# Substitutions in a minibinder against the nitrite reductase small subunit

The starting design is a 65-residue, four-helix minibinder modelled across the strands and loops of the nitrite reductase (NADH) small subunit from Gammaproteobacteria.

Target: MAAKFQKICQLDDIIPGTGVCALVNGEQVAVFRPRENDEVFAISNRDPFANSNVLSRGLTGEHQGELWVASPLKKQHFNLVTGACMEDERFNVKTYKVRVANGHVEISA

Starting design: RTLFDRLSKDGESEDETMDRIWRRIDRAFKEKGIDVEEYLLKPPPEIDKNDPFRQFMKSLYEEYR

Co-folded model of the target and the binder:
């Protein structure tokens, strides 16, 4: 059940440094490729502070080894690994299992 | 290196870099007659090669590879 992965896109559909949005089992999932390699991360696309599905369009960065995305509307940073809001640990976003297999990005929801 | 790191300038804070990048995005969208904040609130697109945000980010990536 938890190990069933769905193909979302090709890895090269995601420009390094950016993210895309995919609908996975009725949920909007933001999938990020923060570096020029095959590392990908998946979190909910919903910014809980703006109550809007915008996170896939946030800028991604790294601070002291922690990868983040910053909301394009409210500027809060979300850790791409844990989903935690870096400004306020009481808030977080759902994270999803994601992998690259045979050049495709796959998500288990 | 992340794209944000490549776009950073010596002496800039993260907030200053973020503001500078978003000003570039806003200016590029205004030249096309698009309000960037209104655009961001539309339903998220499927992957679309003609999406103006994707095209802008691709140009940034290529500029700072």
């Amino acid at each position: 059940m938890a190990a069933k992965f769905q193909k979302i896109c090709q890895l090269d559909d995601i420009i390094p440094g950016t993210g895309v949005c995919a609908l996975v089992n009725g949920e909007q999932v933001a999938v990020f490729r923060p570096r020029e390699n095959d590392e990908v991360f998946a979190i909910s696309n919903r910014d809980p502070f703006a109550n809007s599905n915008v996170l896939s369009r946030g800028l991604t960065g790294e601070h002291q080894g922690e990868l983040w995305v910053a909301s394009p509307l409210k500027k809060q940073h979300f850790n791409l690994v844990t989903g935690a809001c870096m400004e306020d640990e009481r808030f977080n976003v759902k994270t999803y299992k994601v992998r690259v297999a045979n050049g495709h990005v796959e998500i288990s929801a | 290196r992340t794209l944000f790191d490549r776009l950073s300038k010596d002496g800039e804070s993260e907030d200053e870099t973020m503001d500078r990048i978003w000003r570039r995005i806003d200016r590029a969208f205004k030249e096309k007659g698009i309000d960037v904040e209104e655009y961001l609130l539309k339903p998220p697109p499927e992957i679309d090669k003609n999406d103006p945000f994707r095209q802008f980010m691709k140009s940034l990536y290529e500029e700072y590879r």

Every structure and binding outcome here comes from prediction, not measurement.

Binder helices 1 and 2 cover the patch around target L59 and W68. Helix 3 meets target R57, P72 and L73, while helix 4 runs from target R57 past I15 to E36. Substitutions are always in the binder and come in threes, so their individual effects can only be inferred.

## Step 1: D5A, L41R, F53S

With D5A, L41R and F53S, binding is expected to fall far below that of the start, our initial running best.

A5 removes a like-charge pairing with target E62, and R41 adds hydrogen bonds to target A50 and S52. These apparently cannot offset shrinking the ring against target R57 to serine, or E14 losing target W68 and H77.

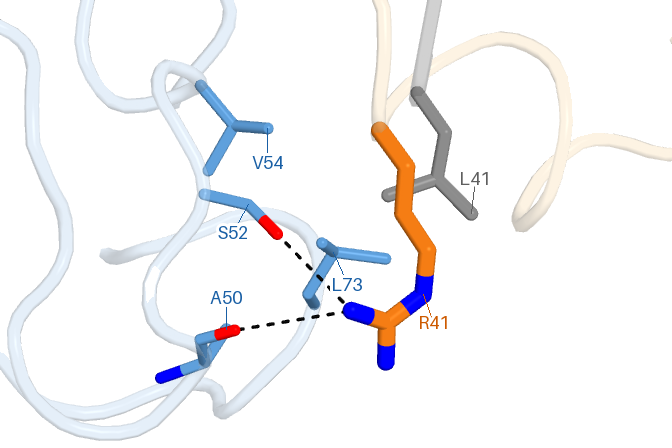
L41R, with the old side chain gray, the new one orange, and target A50, S52, V54 and L73 blue. Dashes in these pictures mark polar contacts in a single prediction; the text goes by what most predictions agree on, which may be fewer bonds.

## Step 2: W22L, P45W, F53Q

For W22L, P45W and F53Q, the predicted direction of binding is sharply downward.

L22 keeps target L59 and P72, and the loop's W45 reaches target A22, L23 and Q28. Q53 hydrogen-bonds to the backbone of target R57, but may cover that residue less well than phenylalanine.

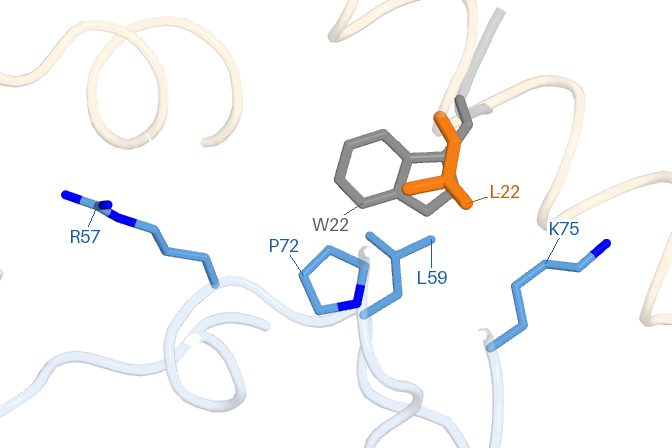
W22L beside target R57, L59, P72 and K75.

## Step 3: D19E, L41K, D51E

Modelled engagement by the D19E, L41K, D51E variant is about unchanged, so the start stays.

Position 19 still has no lasting partner, K41 rests on target L73 as leucine does, and E51 preserves the salt bridge to target R57. Lysine's hydrocarbon stem plausibly stands in for leucine.

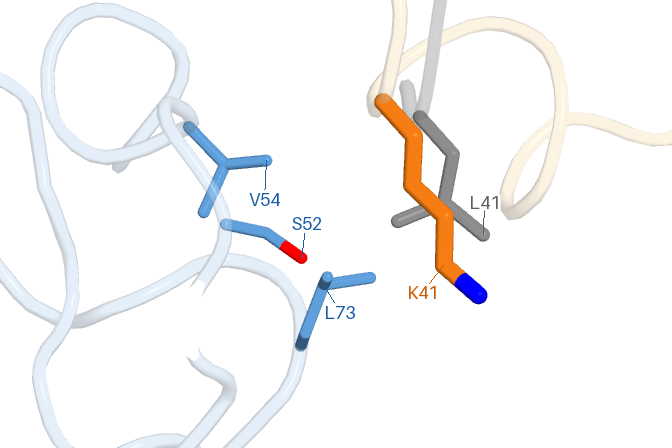
L41K beside target S52, V54 and L73.

## Step 4: R1Q, Y39E, M57L

With R1Q, Y39E and M57L installed, the design is predicted to be an inferior binder.

Position 1 remains peripheral. In helix 3, E39 gives up tyrosine's packing against target R57, leaving a backbone hydrogen bond. Binder L57 retains target T18, but both it and M18 lose target L59.

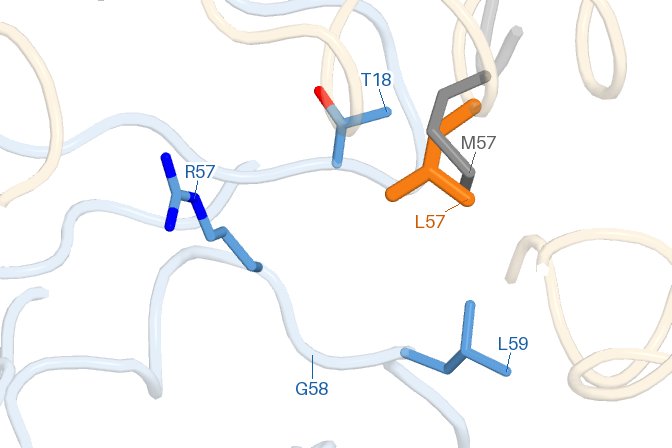
M57L beside target T18, R57, G58 and L59.

## Step 5: E14N, F53K, K58W

Once E14N, F53K and K58W are in, binding is expected to decrease greatly.

The shorter N14 loses the hydrogen bond to target H77 and only grazes target W68. K53 bonds to the backbone of target R57 but brings a positive charge beside it, a possible cost. W58 simply inherits the contact with target I15.

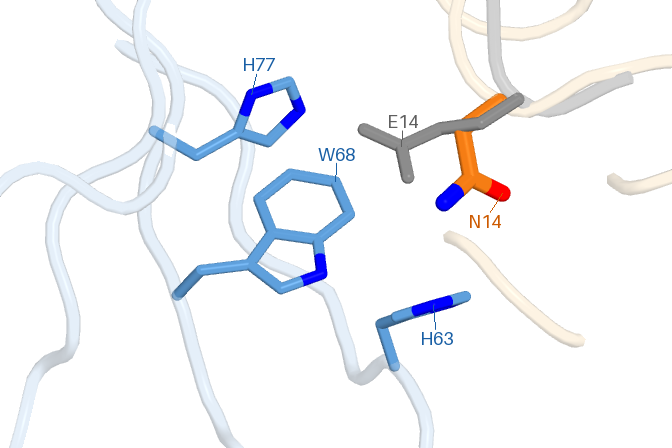
E14N beside target H63, W68 and H77.

## Step 6: R1Y, F53I, M57W

R1Y, F53I and M57W send predicted binding steeply down.

Y1 stays peripheral, I53 still meets target R57, and W57 adds a bond to that residue's backbone. However, E14 and M18 both lose target W68. Perhaps the bulky tryptophan or the β-branched isoleucine disturbs how the helices sit.

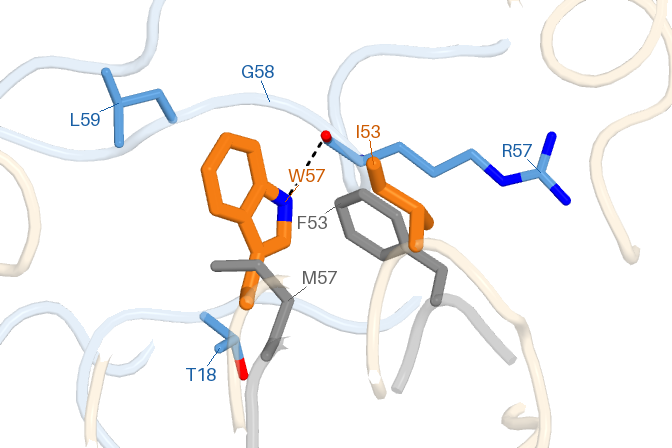
M57W and F53I beside target T18, R57, G58 and L59.

## Step 7: S8M, M18E, R54Y

Computed engagement strengthens with S8M, M18E and R54Y, and all three carry forward as the running best.

In helix 2, E18 keeps methionine's contacts with target L59 and W68, drops target A70, and takes over the hydrogen bond to target H77. E14 switches to target H63, so each histidine now has a carboxylate partner.

Y54 retains arginine's contacts with target I15 and the backbone of target D13, perhaps fitting better with its rigid ring. M8 has no stable partner.

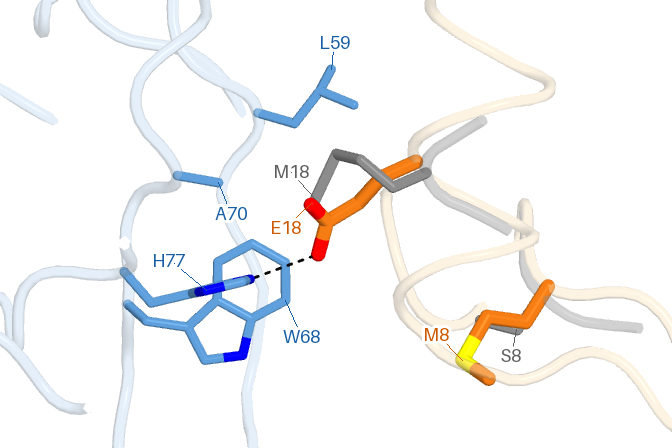
M18E and S8M, with target L59, W68, A70 and H77.

## Step 8: E14L, Y39H, Y54A

E14L, Y39H and Y54A make a far poorer predicted binder than the new running best.

Each removes something. L14 cannot hydrogen-bond to target H63, H39 holds target R57 only through a backbone bond, and A54 loses target D13 while scarcely reaching target I15.

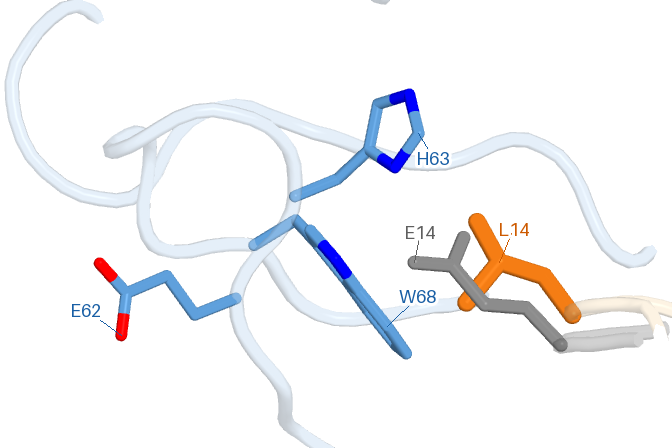
E14L beside target E62, H63 and W68.

## Step 9: T2Y, E18Y, M57L

With T2Y, E18Y and M57L, expect a large decrease in binding.

Y2 gains packing around target P34 and R35, and L57 stays on target T18. But Y18 abandons target L59, W68 and H77 for A70, S71 and K75, while E14 loses its bond to target H63. Losing both histidine bonds may outweigh the added surface.

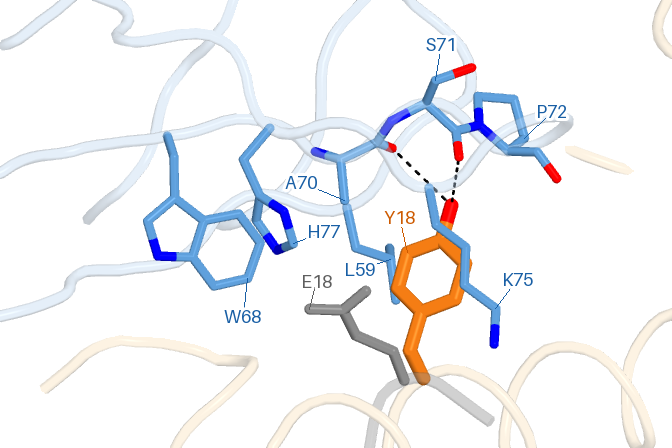
E18Y beside target L59, W68, A70, S71, P72, K75 and H77.

## Step 10: R1Q, E46F, M57L

The computed direction for R1Q, E46F and M57L is strongly downward.

Beforehand, R1 and E46 only brush the target, and M57 rests on target T18. The variant cannot be placed reliably, so contacts offer no explanation. M57L is a suspect because it recurs from steps 4 and 9.

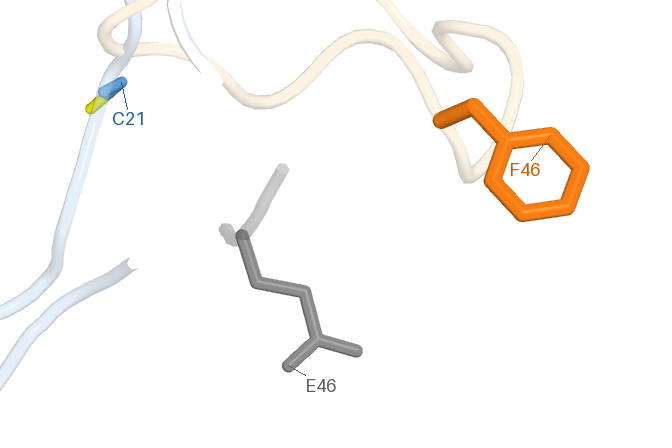
E46F near target C21, with the variant laid onto the earlier design's pose.

## Step 11: E14L, E18S, Y54R

Predicted engagement wanes with E14L, E18S and Y54R.

L14 touches target H63 without bonding, and the small S18 loses target W68 and H77. R54 preserves tyrosine's contacts, although K49 lets go of target D13. The missing glutamates are a likely cost.

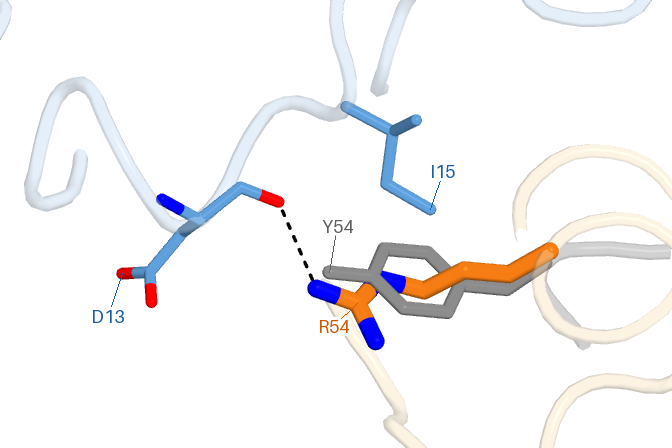
Y54R beside target D13 and I15.

## Step 12: R1N, F53Q, Y54W

Carrying R1N, F53Q and Y54W, the design is modelled as a much weaker binder.

W54 keeps target I15 but loses the bond to target D13, as K49 loses its salt bridge there. Q53 again bonds to the backbone of target R57, while Y39 gives up a bond to that arginine. N1 remains marginal.

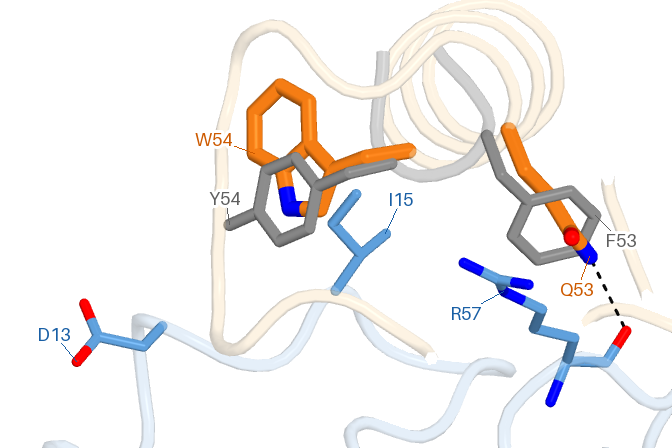
Y54W and F53Q beside target D13, I15 and R57.

## Step 13: F4H, R6K, Y61E

Binding is expected to decrease once F4H, R6K and Y61E are introduced.

H4 and K6 preserve their predecessors' contacts, which points toward helix 4. There, Y61 lies against target I15 and P16 and hydrogen-bonds to target E36. E61 keeps only the isoleucine contact and sets one negative charge beside another.

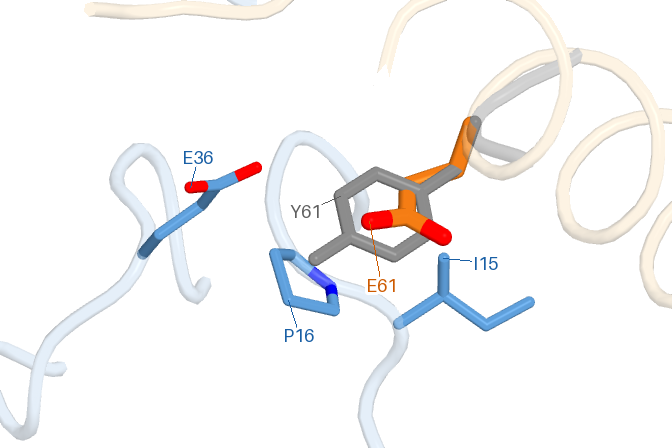
Y61E beside target I15, P16 and E36.

## Step 14: E18L, D51H, Y61P

For E18L, D51H and Y61P, predicted binding heads far downward.

L18 loses target W68 and H77, H51 forfeits the salt bridge to target R57, and P61 has no lasting contact. Proline may also distort helix 4, since F53 and Y54 shed interactions too.

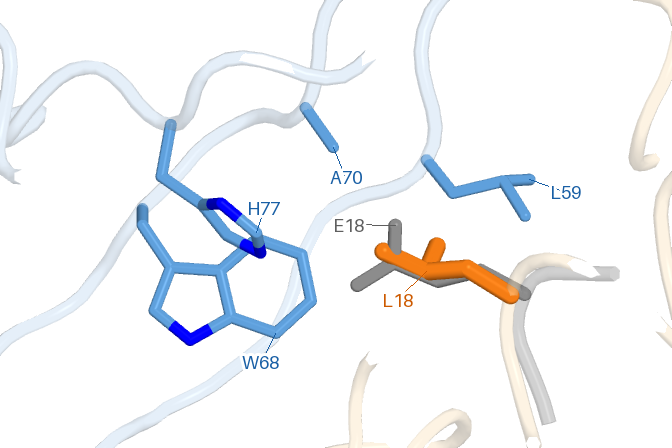
E18L beside target L59, W68, A70 and H77.

## Step 15: D5E, P44N, F53L

Modelled engagement intensifies with D5E, P44N and F53L, and all three join the running best.

Their own contacts don't explain it: E5 remains near target E62, N44 only skims the surface, and L53 replaces phenylalanine against target R57. Elsewhere, D19 gains a salt bridge to target K75, P45 meets target Q28, and L40 adds a backbone bond to target R57, though Y39 and D51 each lose an interaction with that arginine. Removing a proline or trimming position 53 may let the binder settle differently.

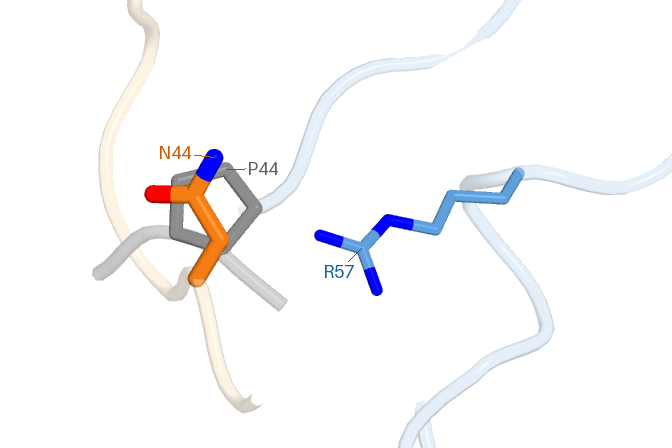
P44N beside target R57.

## Step 16: P45S, E46I, Y61L

With P45S, E46I and Y61L installed, the prediction is a binder inferior to the updated running best.

S45 loses target Q28 and the backbone pairing with target L23, although I46 gains packing nearby. L61 keeps target I15 and P16 but cannot bond to target E36, suggesting that tyrosine's hydroxyl matters.

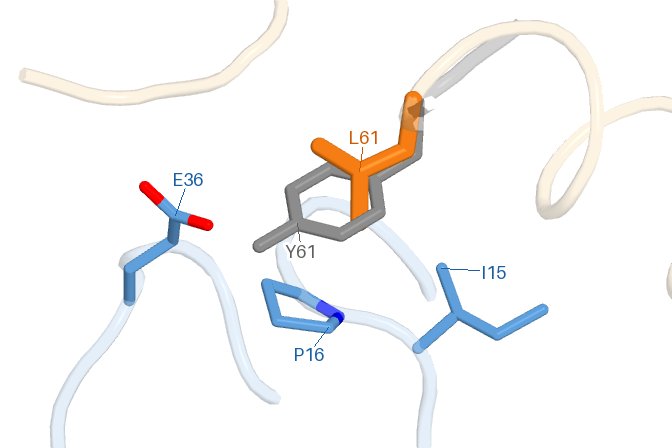
Y61L beside target I15, P16 and E36.

## Step 17: F4T, Y39W, K58Y

With F4T, Y39W and K58Y, binding is expected to stay roughly level, and none is kept.

T4 trades packing against target G61 for bonds to the backbone of target T60, retaining target W68. W39 loses a backbone bond but still covers target R57, and Y58 stays on target I15. The exchanges seem to balance.

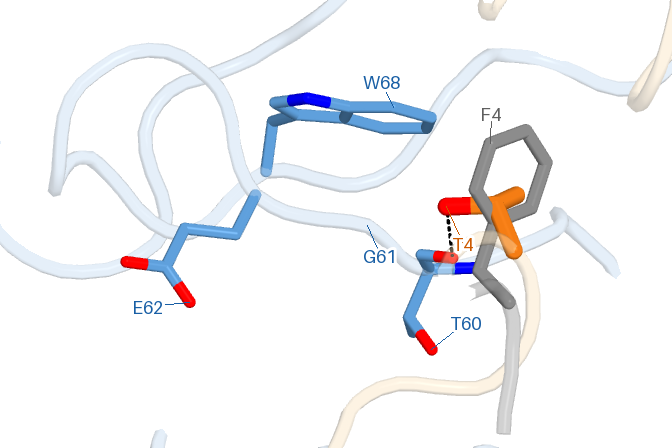
F4T beside target T60, G61, E62 and W68.

## Step 18: P45S, L53Y, Y54S

P45S, L53Y and Y54S point predicted binding sharply down.

S45 loses the backbone pairing with target L23, while Y53 still meets target R57. S54 loses target D13 and most contact with target I15, which Y61 also leaves. Uncovering that isoleucine plausibly outweighs the hydrogen bonds N44 gains.

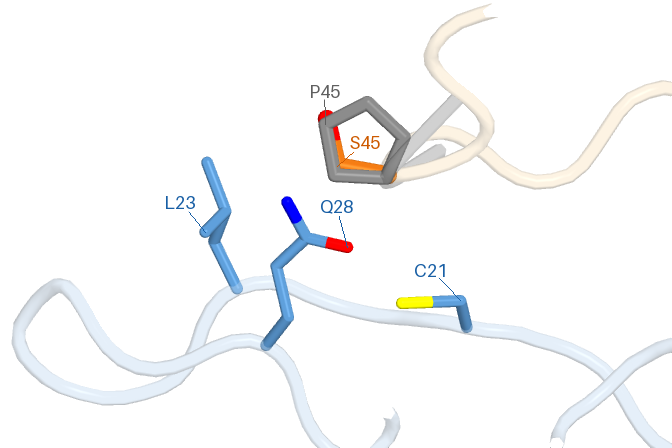
P45S beside target C21, L23 and Q28.

## Step 19: E5H, R6T, P45I

Computed engagement persists about unchanged with E5H, R6T and P45I, so the running best stands.

H5 replaces a like-charge pairing with a bond to the backbone of target E62, but T6 loses the salt bridge to target E36. I45 lies against target L23 and Q28 without the earlier backbone bond. Gains and losses may cancel.

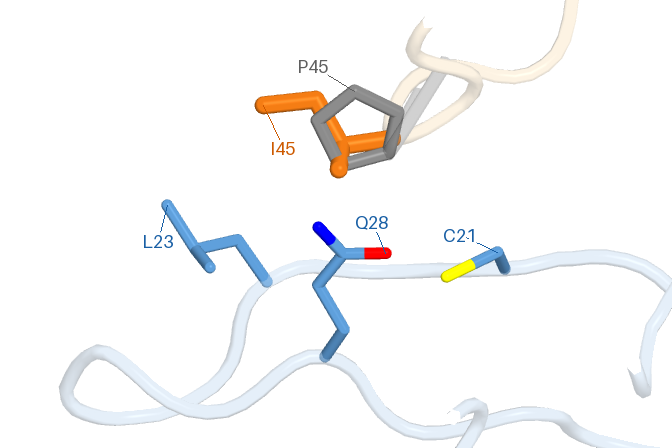
P45I beside target C21, L23 and Q28.

## The resulting design

The overall best comes from step 15. It carries D5E, S8M, M18E, P44N, F53L and R54Y, has a confidently modelled interface, and is predicted to bind far better than the start.

Final design: RTLFERLMKDGESEDETEDRIWRRIDRAFKEKGIDVEEYLLKPNPEIDKNDPLYQFMKSLYEEYR

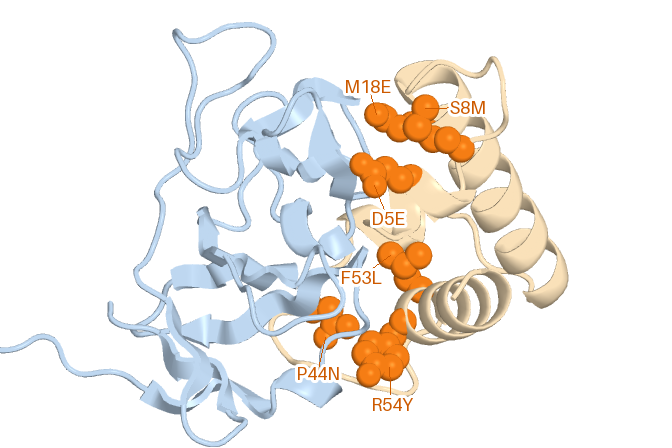
The final complex, with the target pale blue, the binder pale orange, and side chains that differ from the start as orange spheres.

## What this target wants

On helix 2, the predictions favor glutamates at 14 and 18 to bond with target H63 and H77, with I21 and W22 covering target L59. On helix 4, they favor tyrosines at 54 and 61, which combine packing against target I15 with hydrogen bonds to target D13 and E36, respectively.

Around target R57, they favor a large aromatic at binder position 39 and leucine at 53, with phenylalanine also workable there. Hydrophobicity alone seems insufficient at 53, since isoleucine, like the polar replacements and tyrosine, appears only in designs predicted to be much weaker. Binder M57 is worth keeping, as every variant with leucine or tryptophan there fares worse.

Binder positions 4, 5, 6 and 58 look more tolerant. Although no substitution is tested alone, the predictions argue against small residues at 54, an acid or proline at 61, and giving up the histidine bonds for extra packing at the rim.